# Designing a minibinder for a DUF726 domain-containing protein

How does a small protein grip a surface where greasy and polar groups lie side by side? On our target, a DUF726 domain-containing protein from Nitrososphaerota, leucines, valines and a tryptophan sit among polar and charged side chains, mostly on helices. A binder must cover the hydrocarbon while compensating any polar group it strips of water. All structures and binding outcomes here are computed predictions, with no affinity measurements behind them.

Target sequence: MGHSLGAQVILSTVELLAKNSENNGIIESVHLFGASIPANSLSPKIHGNKFQKIVNKKIMNYYSPYDDVLKAAHDEKWVDSPIGYRGALGTACKKYHQKQVRPQNHRFASYAKTIKSFP

Starting binder: GLTNVEALTFIAYIEQIPEDGDAFADEVKKDLIEEDDVPPEDIDVEYKESKKYGLNFLVITLDGSLSPEQRLKIIVNLVVWFMRLS

The two are predicted to dock like this:
Amino acid sequence: MGHSLGAQVILSTVELLAKNSENNGIIESVHLFGASIPANSLSPKIHGNKFQKIVNKKIMNYYSPYDDVLKAAHDEKWVDSPIGYRGALGTACKKYHQKQVRPQNHRFASYAKTIKSFP
Amino acid sequence: GLTNVEALTFIAYIEQIPEDGDAFADEVKKDLIEEDDVPPEDIDVEYKESKKYGLNFLVITLDGSLSPEQRLKIIVNLVVWFMRLS
């Protein structure tokens, strides 16, 4: 599950798995919800090429400019702007897709309500 | 490329506002140092409030000398730690 801070777990896991090509395709799909990792994280030169190798089907980012937690993180500049705030900045790897959603708050349950069917 | 050593900084959103945010941050740092064998100089945990939005965060910095395996372990333990509090 790639909600909020959990997206950093997925990112770090993909980095480790990519060290060994035997792990290619071992993750079926990635779903991110209110993700706090940097907006350029899925760029090919940063992490995107590794995600492309490790993920079999797709990476879906459910982002929201209406998520006040992510908006605060963006405005305060303690970290790079979150990918879950306004989606990816610049290019992203081929398996990357995104959809704007409008959860009532940052909680995973609120994101889940905005998604009527999971792919 | 193993020599470009950059710190990793990330946020953790705090849903339950602690009575003393700085003390909470110190407790989290202490647990990570003791439970995960993290050198004290390699981790920083700061409590931050966004006054504009009335929201509270931990800002966590992991030194670039920490291995990817150590970083993942620390981040997983933080996620588990917050799940136990909910």

The 86-residue binder meets the target with three strands, nearby loops and its second helix. In each round a script makes replacements in the parent, the best design so far, and the variant is compared with that parent.

Round 1. V59I in the binder is expected to leave affinity for the target intact. Val59, on strand 3, rests against the target's Trp78. Isoleucine, one carbon larger, also reaches target Val79, but the extra nonpolar contact brings no evident benefit, and the parent stays.

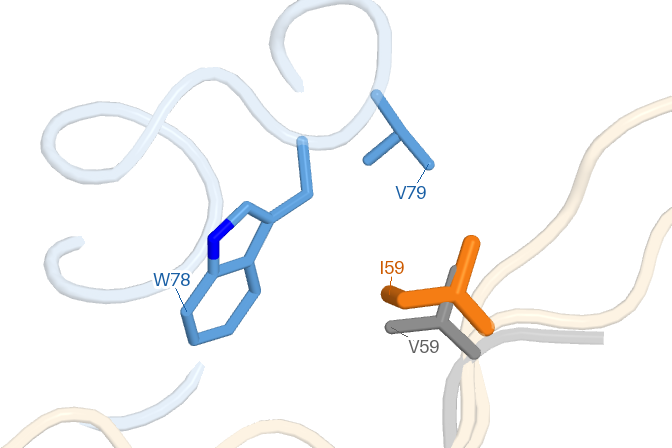
V59I beside target Trp78 and Val79, with the old side chain gray, the new one orange and target residues blue. Each close-up shows one of several predicted models, with close polar atoms joined by dashes; the text counts only contacts that most of the models share.

Round 2. The I75K substitution is predicted to enhance affinity. Ile75, on helix 2, lies against target Gln8 and Val9. Lysine keeps those contacts and adds hydrogen bonds to Gln8, including its backbone, and to target Ser12. A hydrocarbon stem with a donor at its tip probably suits this half-polar patch. The variant becomes the parent.

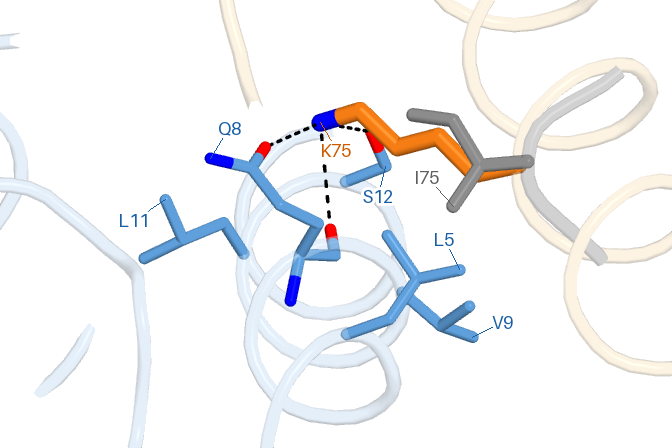
I75K with target Leu5, Gln8, Val9, Leu11 and Ser12.

Round 3. The F82M variant is judged a better binder in the model. Phe82, late in helix 2, has no steady contact with the target. Methionine only grazes target Leu5, which binder Leu78 now also meets. The flexible side chain may let the helix settle, though such light contacts explain little. Met82 is carried forward.

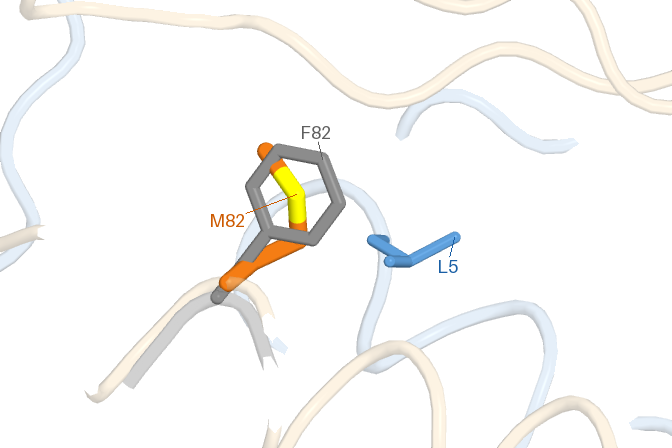
F82M near target Leu5.

Round 4. F10M+Y53H is expected to leave affinity unchanged. On strand 1, methionine covers target Leu5 and Gln8 as Phe10 does. In the binder's loop, histidine keeps Tyr53's contacts with target Lys71, Ala72 and Asp75, including the hydrogen bond to Asp75. Each newcomer seems to do the old job, and neither is adopted here.

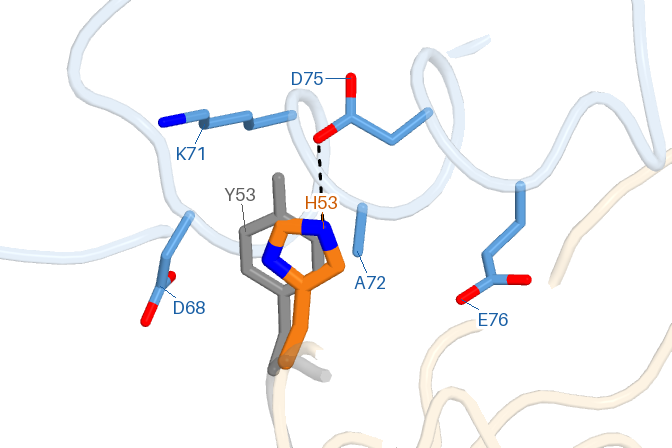
Y53H with target Lys71, Ala72 and Asp75.

Round 5. The L55Y substitution is predicted to be neutral. Leucine and tyrosine at this strand 3 position both lie against target Asp68 and Val69, so there appears to be room for a ring. Binder Lys52 loses its salt bridge to target Asp75 without apparent net cost. The parent is retained.

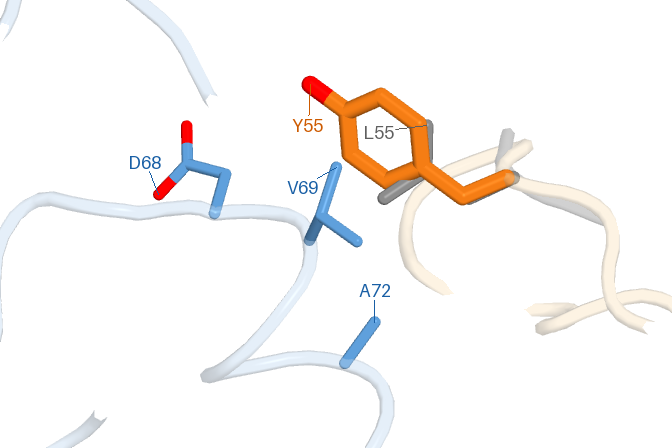
L55Y with target Asp68, Val69 and Ala72.

Round 6. The K48F variant's modelled binding is worse. Lys48, on strand 2, lies against target Trp78, and so does phenylalanine. An indole face attracts cations, so losing the positive charge may be the cost. The binder's Lys52 salt bridge also disappears, but round 5 tolerates that. Lys48 stays.

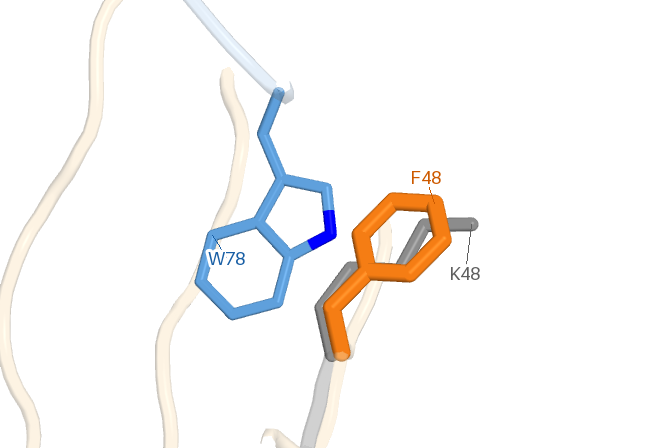
K48F against target Trp78.

Round 7. Y53H alone is expected to preserve affinity. Histidine again matches tyrosine against target Lys71, Ala72 and Asp75. Either ring can donate a hydrogen bond to the aspartate, which plausibly makes them interchangeable. The parent is unchanged.

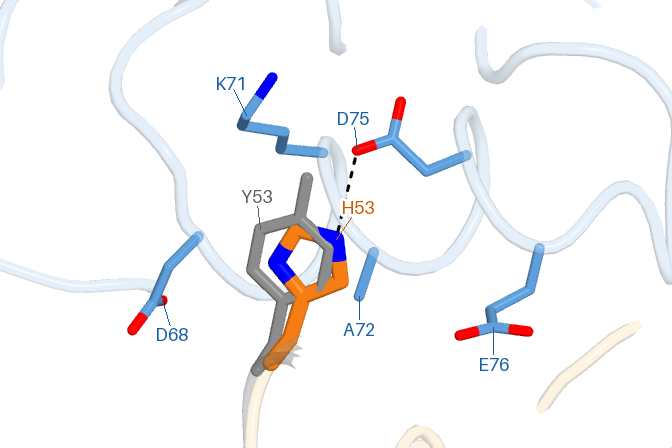
Y53H with target Asp68, Lys71, Ala72, Asp75 and Glu76.

Round 8. The combination I11L+K48L+E69Q+L78A is predicted to reduce affinity. On strand 1, Leu11 keeps target Val79 but loses Ile11's contact with target Ser36. Leu48 meets target Trp78 without a charge. On helix 2, Gln69 gives up Glu69's salt bridge to target Lys19, and Ala78 hardly reaches target Leu5. Any of these losses could matter, and the set is discarded.

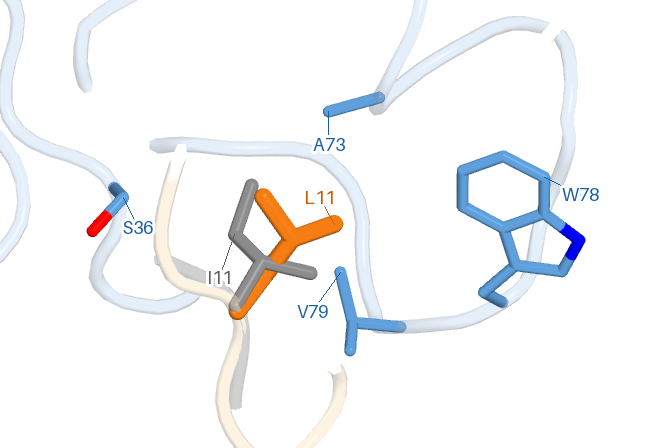
I11L with target Ser36, Ala73, Trp78 and Val79.

Round 9. The F57W+V76L variant is judged far worse in predicted binding. Phe57, on strand 3, fits among target Val69, Ala72 and Trp78. Tryptophan loses Val69 and meets target Ala73 and Glu76 instead, while binder Lys52 loses its salt bridge. On helix 2, Leu76 touches target Val9 as valine does. Extra bulk may upset a close fit, but we cannot blame either replacement alone. Both are dropped.

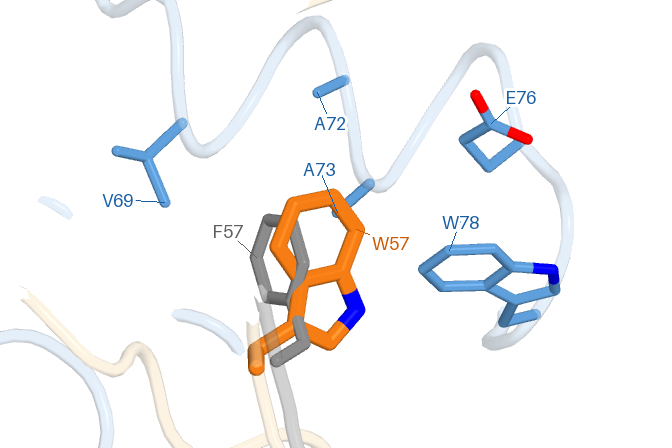
F57W among target Val69, Ala72, Ala73, Glu76 and Trp78.

Round 10. P39K is expected to leave affinity intact. Neither proline nor lysine in this binder loop makes steady contact with the target, so the new charge has no obvious partner. The parent stays.

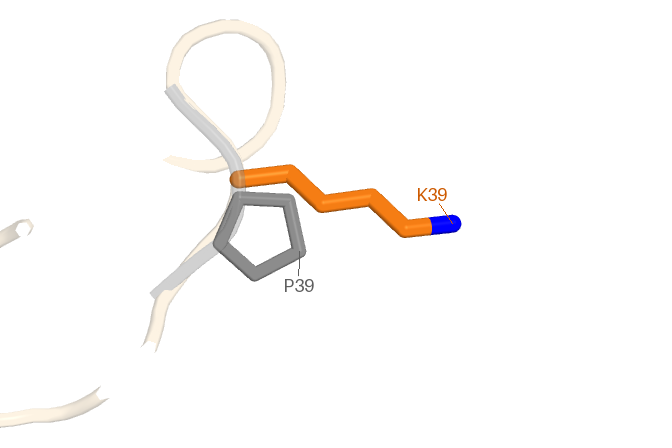
P39K, with no target residue close enough to draw.

Round 11. The E15L+E69R pair lowers predicted affinity. Binder Glu15, in a loop, forms a salt bridge with target Arg107, which leucine merely brushes. Arg69 loses the bridge to target Lys19 and most of the contact with target Leu16. Removing acids that face basic residues is the likely cause, though their shares are unknown. Both glutamates stay.

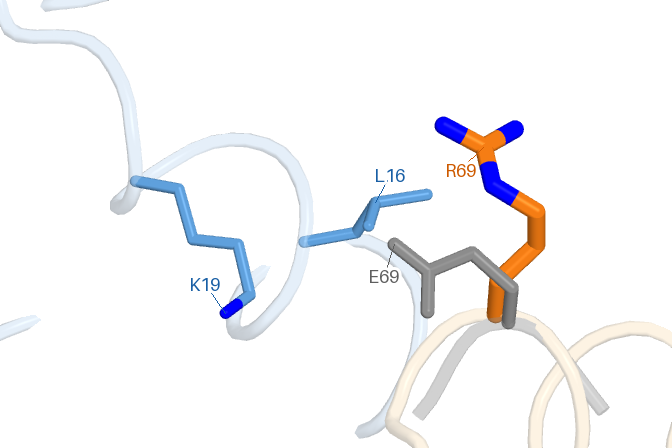
E69R near target Leu16 and Lys19.

Round 12. The N4V+I60V+P68D+N77T variant is judged equivalent in modelled binding. Only position 68, on helix 2, steadily touches the target. Aspartate keeps proline's contact with target Leu16 and forms a salt bridge with target Lys19, but sits near the like charge of target Glu15. Binder Leu78 also leaves target Leu5. Gains and losses may cancel, and nothing is kept.

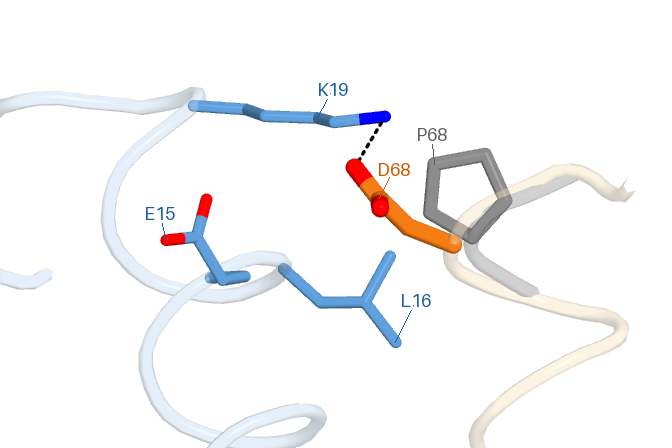
P68D with target Glu15, Leu16 and Lys19.

Round 13. E15D+P68G is expected to leave affinity about the same. The shorter acid still pairs with target Arg107, suggesting that charge matters more than length here. Glycine gives up most of Pro68's contact with target Leu16 at no evident net cost. The parent is retained.

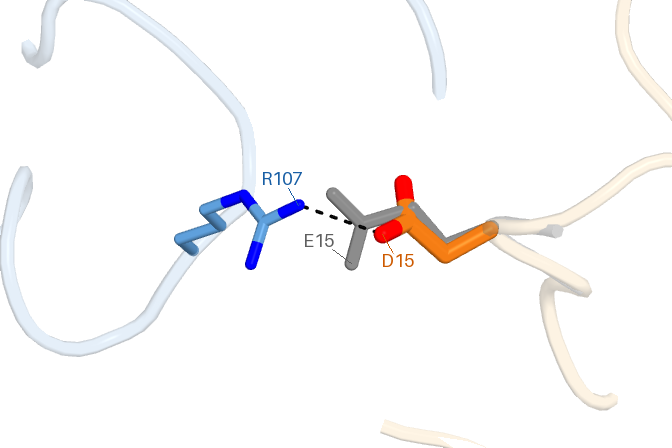
E15D with target Arg107.

Round 14. The combination K48R+Y53H+V59I+P68E is predicted to enhance affinity. Arg48 keeps a cation against target Trp78, and His53 and Ile59 preserve their predecessors' contacts. Glu68 goes beyond proline's contact with target Leu16 to hydrogen-bond with target Ser12, despite lying against target Glu15. Y53H and V59I are each neutral alone in earlier parents, which points toward Arg48 or Glu68 without isolating either. All four enter the parent.

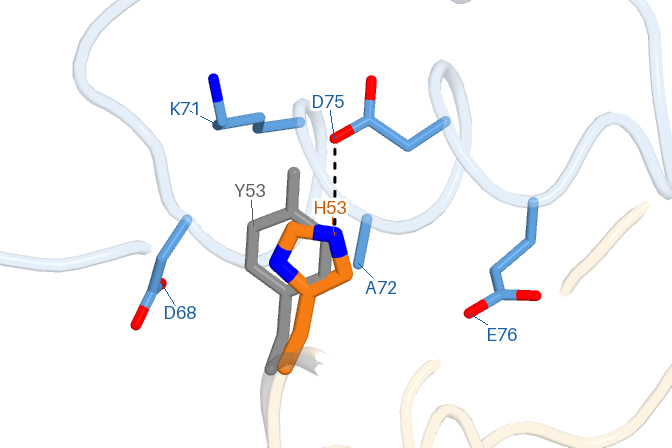
Y53H beside target Lys71, Ala72, Asp75 and Glu76.

Round 15. The L2N variant's computed binding is equivalent. Neither residue at this loop position near the binder's N-terminus holds a contact with the target, so the change in polarity probably goes unnoticed. Leu2 stays.

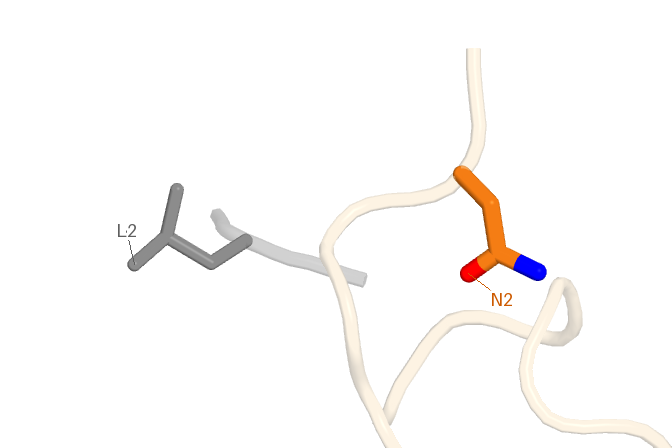
L2N, with the old binder laid onto the new pose and no target residue close enough to draw.

Round 16. E49S is expected to leave affinity intact. Glutamate and serine at this strand 2 position both just skim target Trp78, so the charge seems to contribute little. The parent is unchanged.

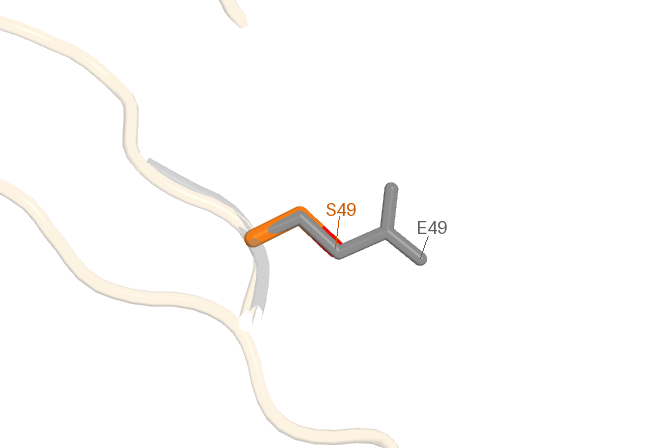
E49S, with no target residue near enough to be shown.

Round 17. The V76I substitution is neutral in the prediction. Isoleucine sits against target Val9 just as valine does. An extra carbon is thus tolerated here, although this does not clear the differently branched leucine of round 9. Val76 stays.

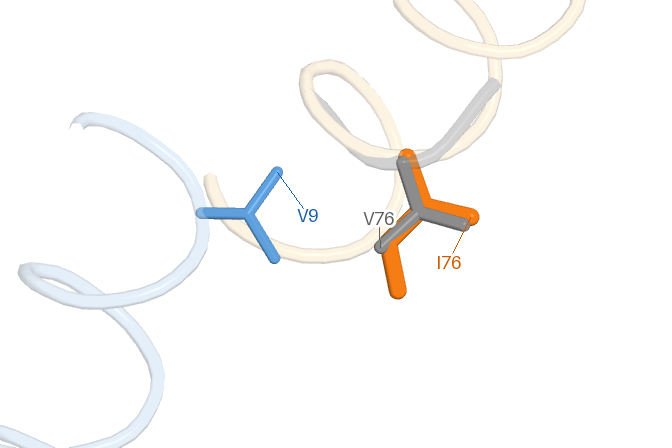
V76I against target Val9.

Round 18. The I11P+N77T variant is judged better in predicted binding. Proline keeps Ile11's contacts with target Ser36 and Val79, while position 77, on helix 2, stays off the interface. Binder Ile59 gains contact with target Val79, and binder Leu78 leaves target Leu5. Proline's ring may fix the backbone in a useful shape, but the contacts do not settle which replacement helps. Both are carried forward.

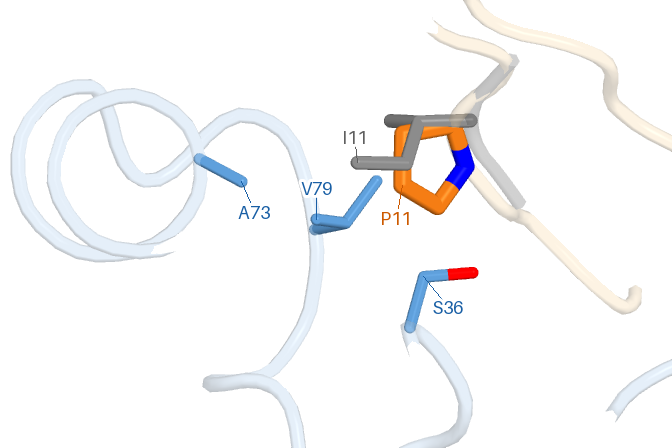
I11P with target Ser36, Ala73 and Val79.

Round 19. F10T+I59V+L72Y+K75L is expected to lower affinity sharply. Thr10 only grazes target Leu5 and Gln8, which phenylalanine covers, and Val59 loses target Val79. On helix 2, Tyr72 keeps leucine's contacts with target Val9, Ser12 and Leu16 and adds a backbone hydrogen bond to Ser12. Leu75 forfeits lysine's hydrogen bonds and its contact with Val9. Round 2 makes that loss a strong suspect, though the others may contribute. The parent stays.

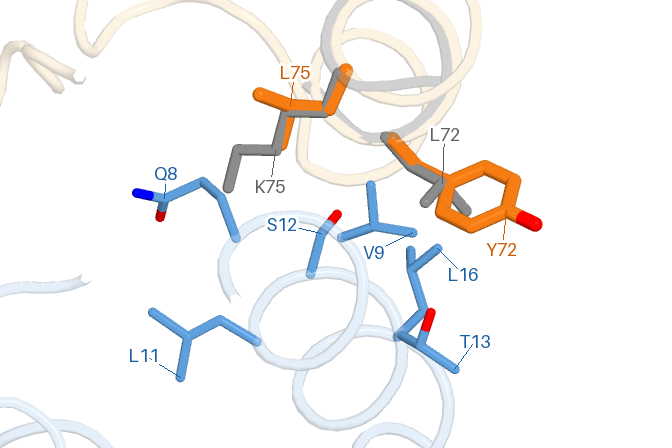
L72Y+K75L with target Gln8, Val9, Ser12 and Leu16.

The best design is therefore the round 18 variant, which carries I11P+K48R+Y53H+V59I+P68E+I75K+N77T+F82M. It is predicted to bind far better than the start, and its interface is modelled with confidence.

Final binder: GLTNVEALTFPAYIEQIPEDGDAFADEVKKDLIEEDDVPPEDIDVEYRESKKHGLNFLIITLDGSLSEEQRLKIKVTLVVWMMRLS

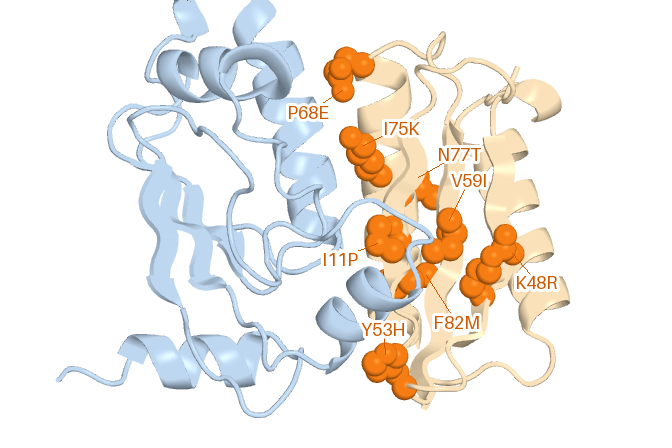
The final complex, with the target pale blue, the binder pale orange and side chains that differ from the start as orange spheres.

What does this target want? Along its first helix, the predictions favor nonpolar cover with well-placed polar tips. Binder Phe10 and Val79 cover target Leu5, and binder Leu72 and Val76 cover target Val9. Binder Lys75, the best-supported single choice, hydrogen-bonds to target Gln8 and Ser12, and binder Glu68 also reaches that serine. Methionine is preferred to phenylalanine at binder position 82.

Around target Trp78 and Val79, the predictions favor a cation at binder position 48, phenylalanine at 57, valine or isoleucine at 59 and, tentatively, proline at 11. Binder position 53 suits a ring that can hydrogen-bond to target Asp75, and acids at binder positions 15 and 69 complement target Arg107 and Lys19.

The predictions disfavor replacing the binder's charges at 15, 48, 69 and 75 with hydrocarbon or the opposite charge, and enlarging 57 and 76 together, although most of that evidence comes from combined replacements. A larger nonpolar side chain alone is not predicted to strengthen binding at any position tried.